The binder covers a patch of a phage related protein where strand residues meet several loops, the start of the chain and parts of helices. This surface mixes nonpolar and polar side chains with acidic ones.

Target sequence: MTTTILALDLGTTTGWALQGCDGHITSGSESFKPQRFEGGGMRFLRFKRWLTEIKQSCDGIDCLHFEEVRRHVSTDAAHAYGGFLATLTAWCEHHQIPYQGVPVGTIKKYATGKGNASKDEMVASARARGHAPVDDNEADALALLHWAIAQHALEREV

Starting binder, a 73-residue minibinder: NNNDQSKQFRLATKGQRRMKHIIRKAKEKGRSEKDIKILKEIKSIIWILLRQGLLSAKALDKILDLLVEIFLN

Predicted structure:
Amino acid sequence: MTTTILALDLGTTTGWALQGCDGHITSGSESFKPQRFEGGGMRFLRFKRWLTEIKQSCDGIDCLHFEEVRRHVSTDAAHAYGGFLATLTAWCEHHQIPYQGVPVGTIKKYATGKGNASKDEMVASARARGHAPVDDNEADALALLHWAIAQHALEREV
Amino acid sequence: NNNDQSKQFRLATKGQRRMKHIIRKAKEKGRSEKDIKILKEIKSIIWILLRQGLLSAKALDKILDLLVEIFLN
């Protein structure tokens, strides 16, 4: 029985990739951009609802990985990432789902052999695996998912 | 430290995954809703103990083996 893994590239546009219990992989890119006249916290409530919808679409999530980002293009980007991360980890604790951050360099090195891979290189790596990512956010989430699958396969032998 | 966090993550993942599997198998075997509710509570207790560092890998394995014996045999 395959581990159900959710991989996330957090942000206003969040990339996601999911391995179901049958090993089937789905992925996408979801926007949480604030809508006109929407209260400031509503984007995080929409994110939380979306996480719950994913959990309901499968027989539960066994673990969750997210891309750890330490540098951001702006203060606003850093605050947005922090808000989504706080929402995510609180949601995981509430639902008793293990979670782990994975440094971006680790993900890029796994996917491409280079810890500093470009957006185009990450998209190309996802395509080489047979995926059709709509953007670099989805490609990054797919790379993270494949890294996680490999890690869990190695650790299961014990 | 990072090594300890990785070990706790892996152990919690094993616990939650194995309990989900046991619960699914128990449902397939026709165990009562009461039995399924007990298994779900045990899954939650295992999570709590693992998050507090109070349950070793060996203890987790023994608990899981016992639950298989009780609910799946």
């Amino acid at each position: 029985m395959t581990t159900t893994i959710l991989a996330l590239d957090l942000g206003t546009t969040t990339g996601w990739a999911l391995q179901g219990c049958d090993g089937h992989i789905t992925s996408g890119s979801e926007s949480f951009k604030p809508q006109r006249f929407e209260g400031g916290g509503m984007r995080f409530l929409r994110f939380k609802r979306w996480l719950t919808e994913i959990k309901q679409s499968c027989d539960g999530i066994d673990c969750l990985h997210f891309e750890e980002v330490r540098r951001h293009v702006s203060t606003d980007a850093a605050h947005a990432y922090g808000g989504f991360l706080a929402t995510l980890t609180a949601w995981c604790e509430h639902h008793q789902i293990p979670y782990q951050g994975v440094p971006v360099g680790t993900i890029k090195k796994y996917a491409t052999g280079k810890g500093n891979a470009s957006k185009d290189e990450m998209v190309a790596s996802a395509r080489a695996r047979g995926h059709a990512p709509v953007d670099d956010n989805e490609a990054d989430a797919l790379a993270l998912l494949h890294w996680a699958i490999a890690q869990h396969a190695l650790e299961r032998e014990v | 430290n990072n090594n300890d966090q990785s070990k706790q993550f892996r152990l919690a993942t094993k616990g939650q995954r194995r309990m989900k599997h046991i619960i699914r198998k128990a449902k397939e075997k026709g165990r009562s809703e009461k039995d399924i509710k007990i298994l779900k509570e045990i899954k939650s207790i295992i999570w709590i103990l693992l998050r507090q560092g109070l349950l070793s890998a060996k203890a987790l394995d023994k608990i899981l083996d016992l639950l298989v014996e009780i609910f799946l045999n």

All structures and outcomes here are predictions, with no measured affinity behind them. Each trial mutates the reference, the best design so far. Mutated positions belong to the binder, and the residues they contact belong to the target.

## Trial 1

Q: Trp47 rests on the target's Gln96, Ile97 and Pro98, while Ile48 grazes Gln96. What do Trp47→Ser and Ile48→Gln do?

A: The design ranks about the same, so the starting binder remains the reference. Ser47 reaches only Gln96, and Gln48 still just grazes it. New contacts from the binder's Thr13 and Gln16 may offset the lost ring.

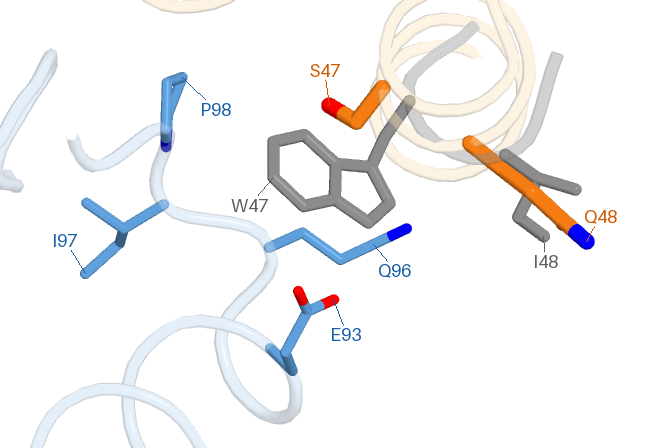
Trp47→Ser and Ile48→Gln near target Gln96, Ile97 and Pro98, with old side chains gray, new ones orange and target residues blue. These views use one predicted model apiece and draw its polar contacts as dashes; a bond that most other predictions lack is treated as absent in the text.

## Trial 2

Q: Phe9 lies against Cys63, His65, Pro98, Tyr99, Gln100 and His152. Ala12 touches Pro98, and Arg17 touches Thr3 and Asp62. How do Phe9→Ile, Ala12→Ser and Arg17→Val fare?

A: The variant is predicted to bind worse. Ser12 and Val17 keep their neighbors, but Ile9 retains only Pro98 and Gln100. The likeliest cost is that a branched side chain cannot span the surface the ring covers.

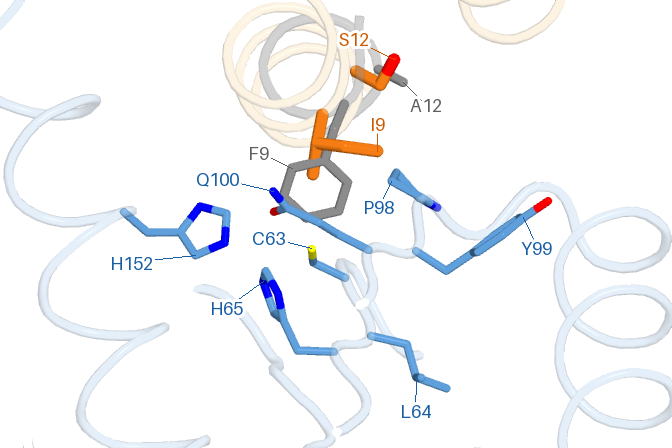
Phe9→Ile and Ala12→Ser beside target Cys63, His65, Pro98 and Gln100.

## Trial 3

Q: Lys20 forms a salt bridge with Asp62 and hydrogen bonds to Thr4 and the backbone of Asp59 and Gly60. Ile48 grazes Gln96, and Arg51 pairs with Glu93. What follows from Lys20→Glu, Ile48→Ala and Arg51→Gln?

A: Binding is far less likely, by the model, and no reliable placement emerges. Both salt bridge donors are gone, and Glu20 would bring negative charge to an acidic loop, a plausible source of repulsion.

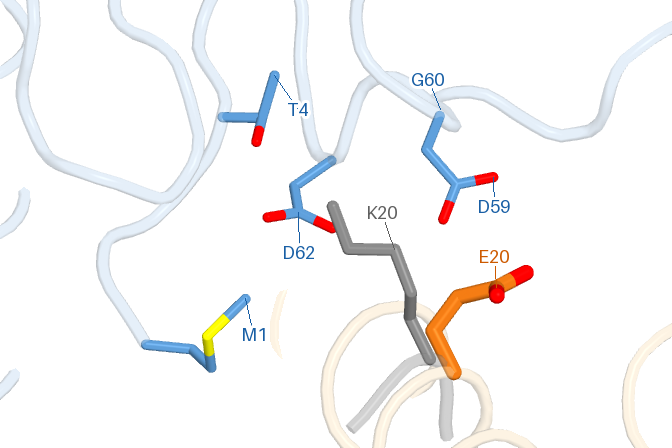
Lys20→Glu beside target Asp59, Gly60 and Asp62.

## Trial 4

Q: Arg10 lies against Glu155 and forms a salt bridge with it, while Ile48 skims Gln96. What about Arg10→Lys with Ile48→Ser?

A: The ranking is essentially unchanged, and the reference stays. Lys10 preserves the charge pair. Ser48 has no lasting contact, which suggests that position 48 contributes little.

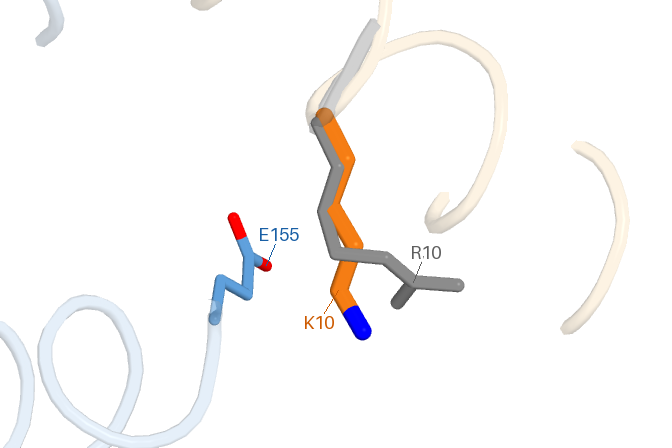
Arg10→Lys beside target Glu155.

## Trial 5

Q: Ser6 brushes Gln100, and Lys20 bonds to the loop from Asp59 to Asp62. How do Ser6→Pro and Lys20→Leu turn out?

A: The design ranks far lower. Pro6 still brushes Gln100, but Leu20 hardly reaches Asp62, and the binder's Arg10 loses its salt bridge. Leucine offers the loop neither charge nor side-chain hydrogen bonds, and proline may also disturb the first helix.

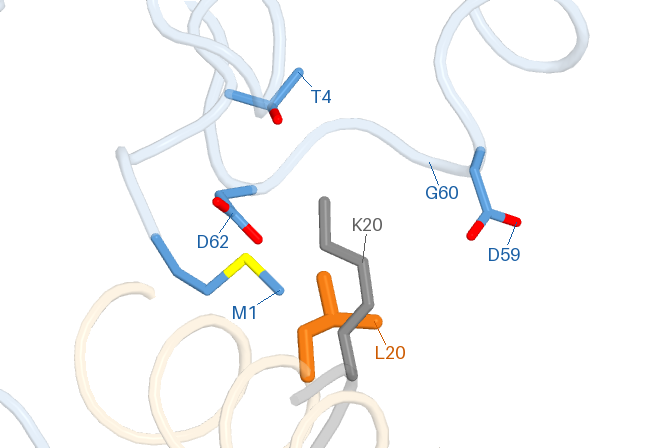
Lys20→Leu beside target Thr4, Asp59, Gly60 and Asp62.

## Trial 6

Q: Arg10 pairs with Glu155, and Ala12 sits on Pro98. What comes of Arg10→Lys and Ala12→Pro?

A: Predicted binding is much worse, with no dependable model of the complex. Since Lys10 is tolerated in trial 4, suspicion falls on Pro12. Proline lacks the backbone NH a helix needs and could bend this contact helix.

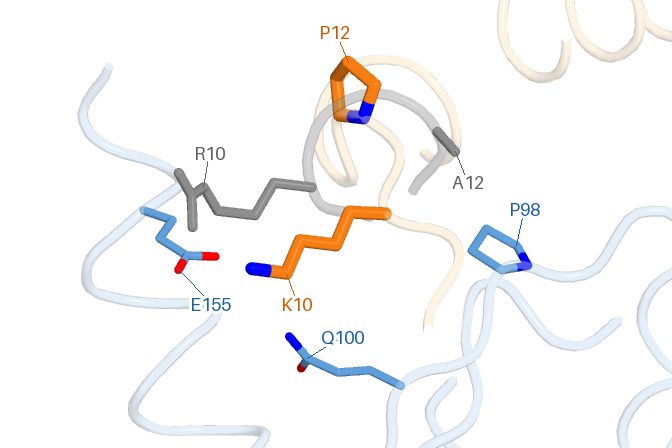
Arg10→Lys and Ala12→Pro, laid onto the earlier design's pose, near target Pro98, Gln100 and Glu155.

## Trial 7

Q: Lys20 pairs with Asp62, Trp47 covers Gln96 through Pro98, and Arg51 pairs with Glu93. What happens with Lys20→Ile, Trp47→Tyr and Arg51→Asp?

A: This variant is far less likely to bind, by the model, and its position is uncertain. Ile20 cannot form a salt bridge, and Asp51 would face another acid. These seem likelier causes than Tyr47, given that even serine is tolerated there.

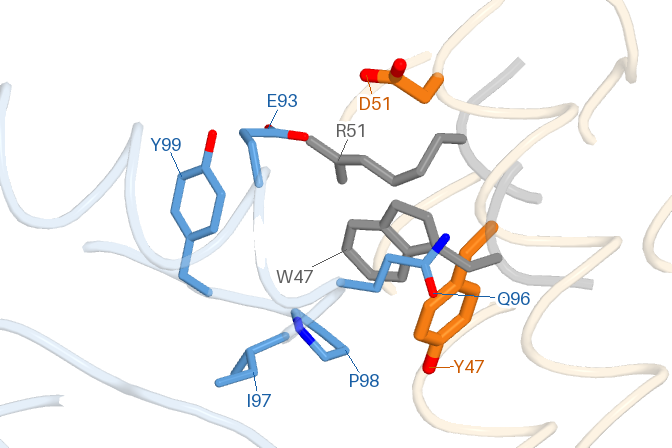
Trp47→Tyr and Arg51→Asp near target Glu93, Gln96 and Pro98.

## Trial 8

Q: Phe9 fills the area around His65 and Pro98, and Lys20 bonds to the acidic loop. What is the effect of Phe9→Tyr with Lys20→Arg?

A: The design ranks much lower and gets no trustworthy placement, so contacts cannot explain the result. Both mutations are chemically conservative, but the added hydroxyl, the bulkier charged group or their combination may fit poorly.

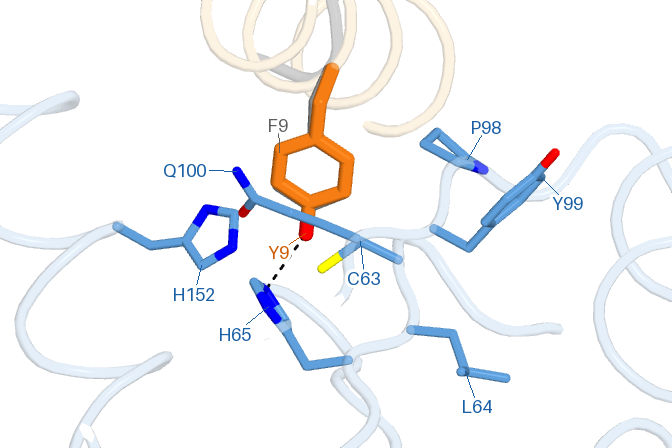
Phe9→Tyr among target Cys63, His65, Pro98 and His152.

## Trial 9

Q: Lys20 pairs with Asp62, while Arg24 lightly touches Met1 and Asp59. Where do Lys20→Glu and Arg24→Phe lead?

A: They lead to far worse predicted binding. Neither new residue holds a contact, and the binder's Arg10 and Thr13 lose Glu155 and Cys63, respectively. Removing positive charge beside the acidic loop probably loosens the whole first helix.

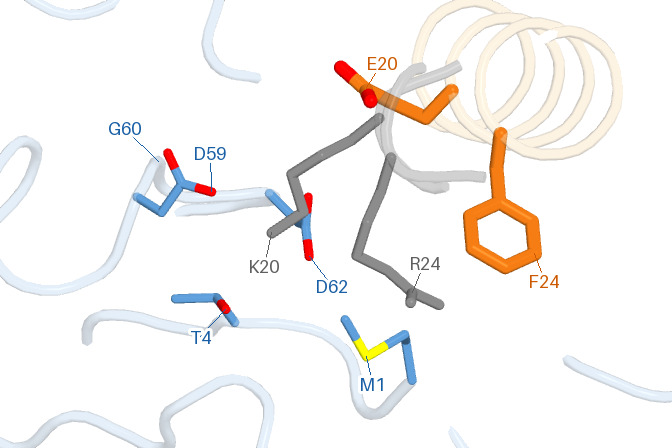
Lys20→Glu and Arg24→Phe near target Met1, Asp59 and Asp62.

## Trial 10

Q: Lys20 bonds to the acidic loop, His21 rests on Met1, and Ser44 hydrogen bonds to Gln96. How do Lys20→Leu, His21→Asn and Ser44→Thr compare?

A: The ranking drops steeply. Thr44 keeps the bond to Gln96, and the binder's Lys43 adds one, but Leu20 and Asn21 only graze Asp62 and Met1. Arg10 loses its salt bridge, as in trial 5, pointing to the shared leucine.

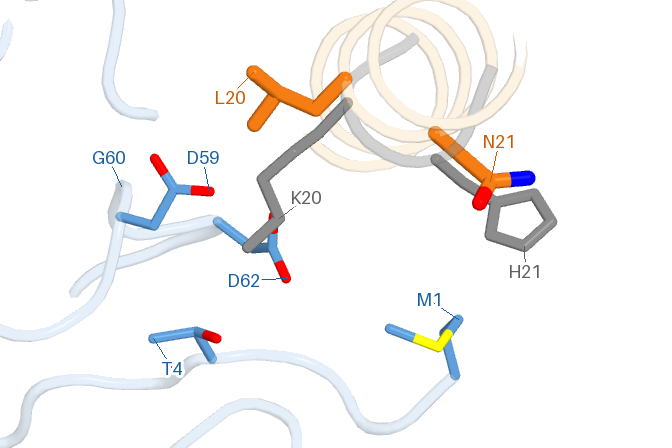
Lys20→Leu and His21→Asn near target Met1, Asp59 and Asp62.

## Trial 11

Q: With the same residues contacting Asp62, Met1 and Gln96, what do Lys20→Asp, His21→Tyr and Ser44→Lys do?

A: By the model, binding becomes much less likely, and no convincing complex forms. A short acid at position 20 would probably repel Asp59 and Asp62, although the other mutations may share the blame.

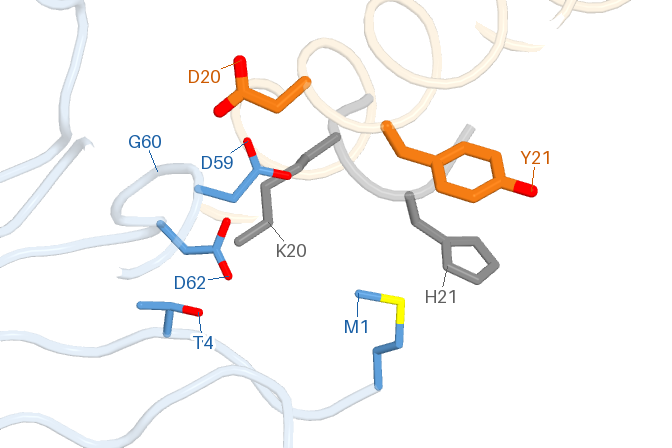
Lys20→Asp and His21→Tyr near target Met1, Asp59 and Asp62.

## Trial 12

Q: Gln16 touches Pro98 and hydrogen bonds to the Gln96 backbone. Arg17 lies on Thr3 and Asp62, close to the target's like-charged Arg156. What results from Gln16→Met and Arg17→Lys?

A: The design is predicted to bind better and becomes the reference. Met16 gives up the hydrogen bond but stays on Pro98. Lys17 gains a bond to Thr3, without the close approach to Arg156, and the binder's Ser6 bonds to Gln100. Nonpolar packing and reduced repulsion could both help, but their effects are not separated.

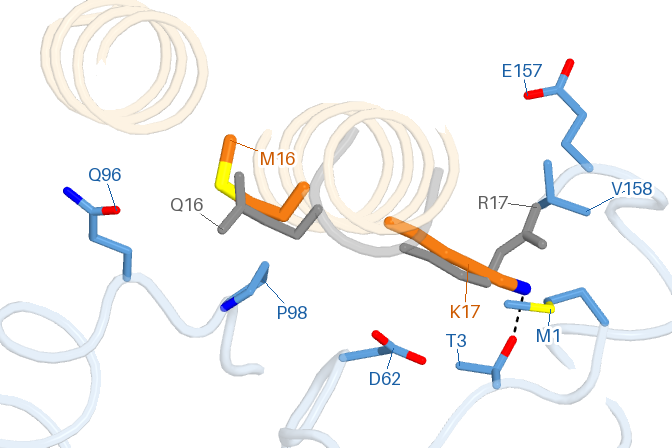
Gln16→Met and Arg17→Lys near target Thr3, Asp62, Gln96 and Pro98.

## Trial 13

Q: Met16 rests on Pro98, Lys17 contacts Thr3 and Asp62, and Ser44 bonds to Gln96. What about Met16→Leu, Lys17→Gly and Ser44→Ala?

A: The variant ranks far lower. Leu16 keeps Pro98, but Gly17 holds no contact and Ala44 merely brushes Gln96. The lost hydrogen bonds, along with glycine's tendency to weaken helices, may account for the fall.

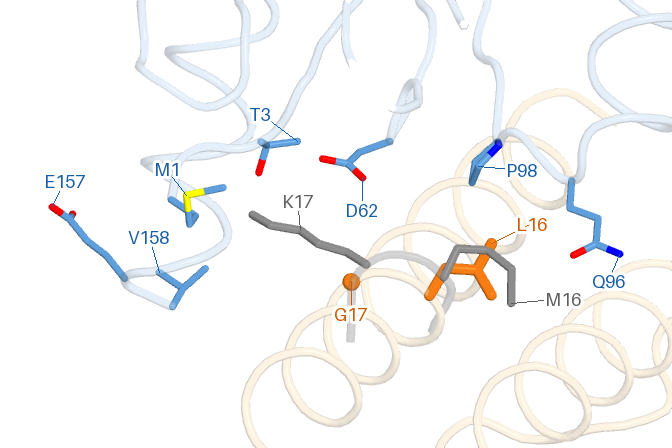
Met16→Leu and Lys17→Gly near target Thr3, Asp62 and Pro98.

## Trial 14

Q: Phe9 lies against His65, His152 and their neighbors, and Lys17 bonds to Thr3. How do Phe9→Tyr and Lys17→Ile fare?

A: Predicted binding is worse. Tyr9 keeps most of the ring's packing and hydrogen bonds to both histidines, while Ile17 touches only Asp62. The new bonds may not repay the cost of burying a hydroxyl or of losing Thr3.

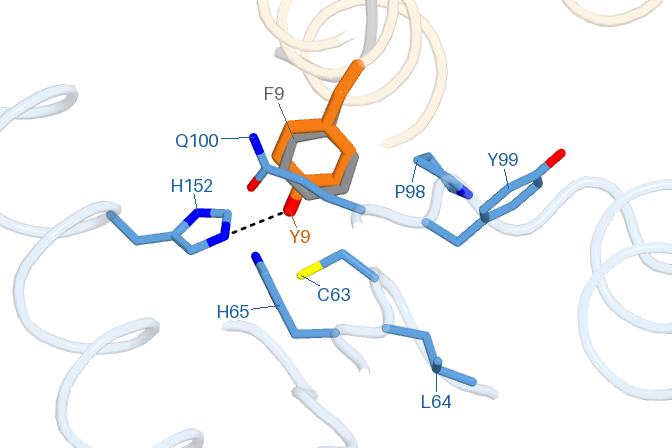
Phe9→Tyr beside target His65, Pro98 and His152.

## Trial 15

Q: Phe9 sits by the histidines, Lys14 touches Glu157, and Lys17 contacts Thr3 and Asp62. What follows from Phe9→Tyr, Lys14→Arg and Lys17→Arg?

A: This design ranks lower. Tyr9 again bonds to both histidines, Arg14 loses Glu157, and Arg17 bonds to Thr3 but sits near Arg156. Every design with Tyr9 falls behind, suggesting a preference for phenylalanine, though none tests it alone.

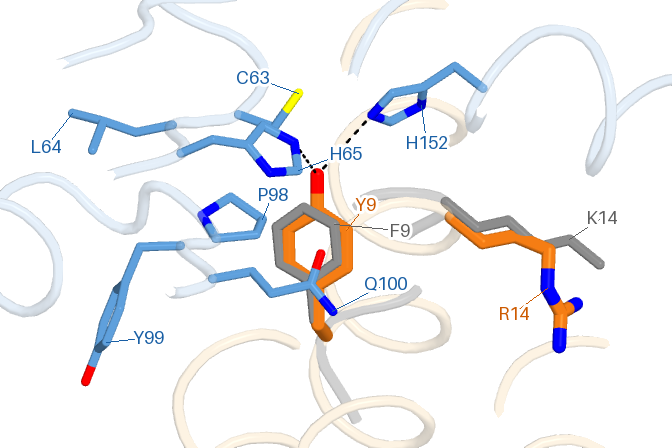
Phe9→Tyr and Lys14→Arg, with target Cys63, His65, Pro98 and His152.

## Trial 16

Q: In the reference, Arg10 rests on Glu155, Thr13 touches Cys63, and Lys20 contacts Asp59 and pairs with Asp62. What do Arg10→Met, Thr13→Val and Lys20→Arg bring?

A: The variant is more likely to bind, by the model, and becomes the reference. Met10 spreads across Gln151, His152 and Glu155, and Val13 meets Cys63, Pro98 and His152. Arg20 keeps the salt bridge and bonds to the backbone of both Asp59 and Gly60. Broader nonpolar packing with the charge preserved is a plausible explanation. Arginine can evidently fit here, so its result in trial 8 probably depends on the accompanying residues.

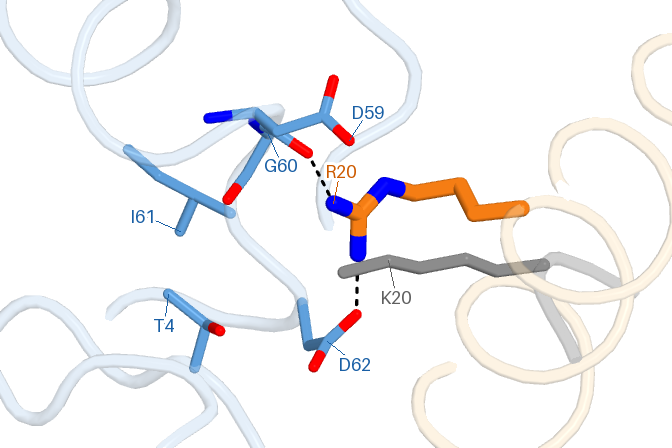
Lys20→Arg beside target Asp59, Gly60 and Asp62.

## Trial 17

Q: Ala12 touches Pro98, while Lys17 now lies on Met1 and Asp62 and bonds to Thr3 and the Met1 backbone. What happens with Ala12→Gln and Lys17→Arg?

A: Predicted binding is about equal, leaving the reference in place. Gln12 stays on Pro98. Arg17 keeps the Met1 backbone bond and trades the Thr3 bond for a salt bridge with Asp62, apparently an even exchange.

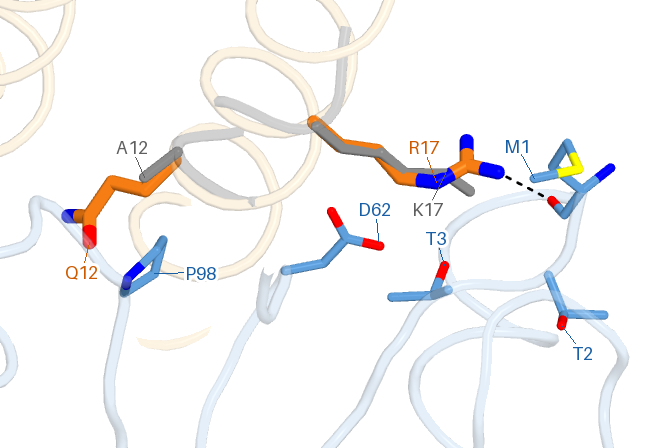
Ala12→Gln and Lys17→Arg near target Met1, Thr3, Asp62 and Pro98.

## Trial 18

Q: Ser6 brushes Gln100, Lys17 bonds to Met1 and Thr3, and Ser44 bonds to Gln96. How do Ser6→Gln, Lys17→Arg and Ser44→Asp turn out?

A: The design ranks about level, and the reference stays. Gln6 bonds to Gln100, Arg17 pairs with Asp62, and Asp44 keeps the Gln96 bond. The binder's Phe9 loses Cys63, which may offset the added polar contacts.

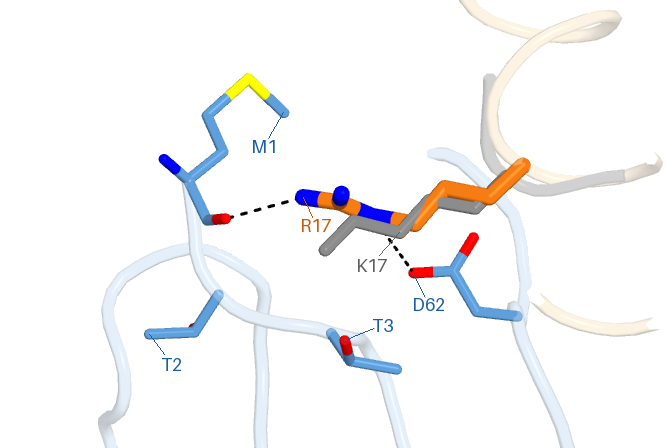
Lys17→Arg beside target Met1, Thr3 and Asp62.

## The final design

The best design comes from trial 16 and carries Arg10→Met, Thr13→Val, Gln16→Met, Arg17→Lys and Lys20→Arg. It ranks far higher than the starting binder, and its interface is predicted with confidence.

Final sequence: NNNDQSKQFMLAVKGMKRMRHIIRKAKEKGRSEKDIKILKEIKSIIWILLRQGLLSAKALDKILDLLVEIFLN

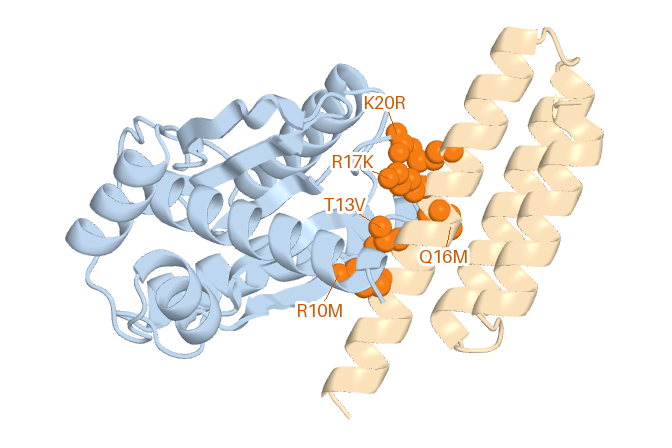
The final complex, with the target pale blue, the binder pale orange and side chains that differ from the start as orange spheres.

Q: What does this target want from a binder?

A: The predictions favor a first helix with a nonpolar face and positive charges beside it. Phe9 lies over the target's Cys63, His65 and Pro98 through Gln100, and Met10, Val13 and Met16 extend the packing around His152 and Pro98. Position 20 favors lysine or arginine, able to pair with Asp62 and bond to the loop backbone. Position 17 suits a long basic side chain reaching Met1, Thr3 or Asp62.

On the second helix, the final design has a hydrogen bond from Ser44 to Gln96, Trp47 on the loop through Pro98, and Arg51 pairing with Glu93. Positions 47 and 48 appear tolerant, while Arg51 is only ever changed alongside Lys20, leaving its importance uncertain.

The predictions argue most consistently against acidic or nonpolar residues at position 20. They also disfavor proline or glycine in the first helix and isoleucine or tyrosine at position 9, although each of these is tested only alongside other mutations.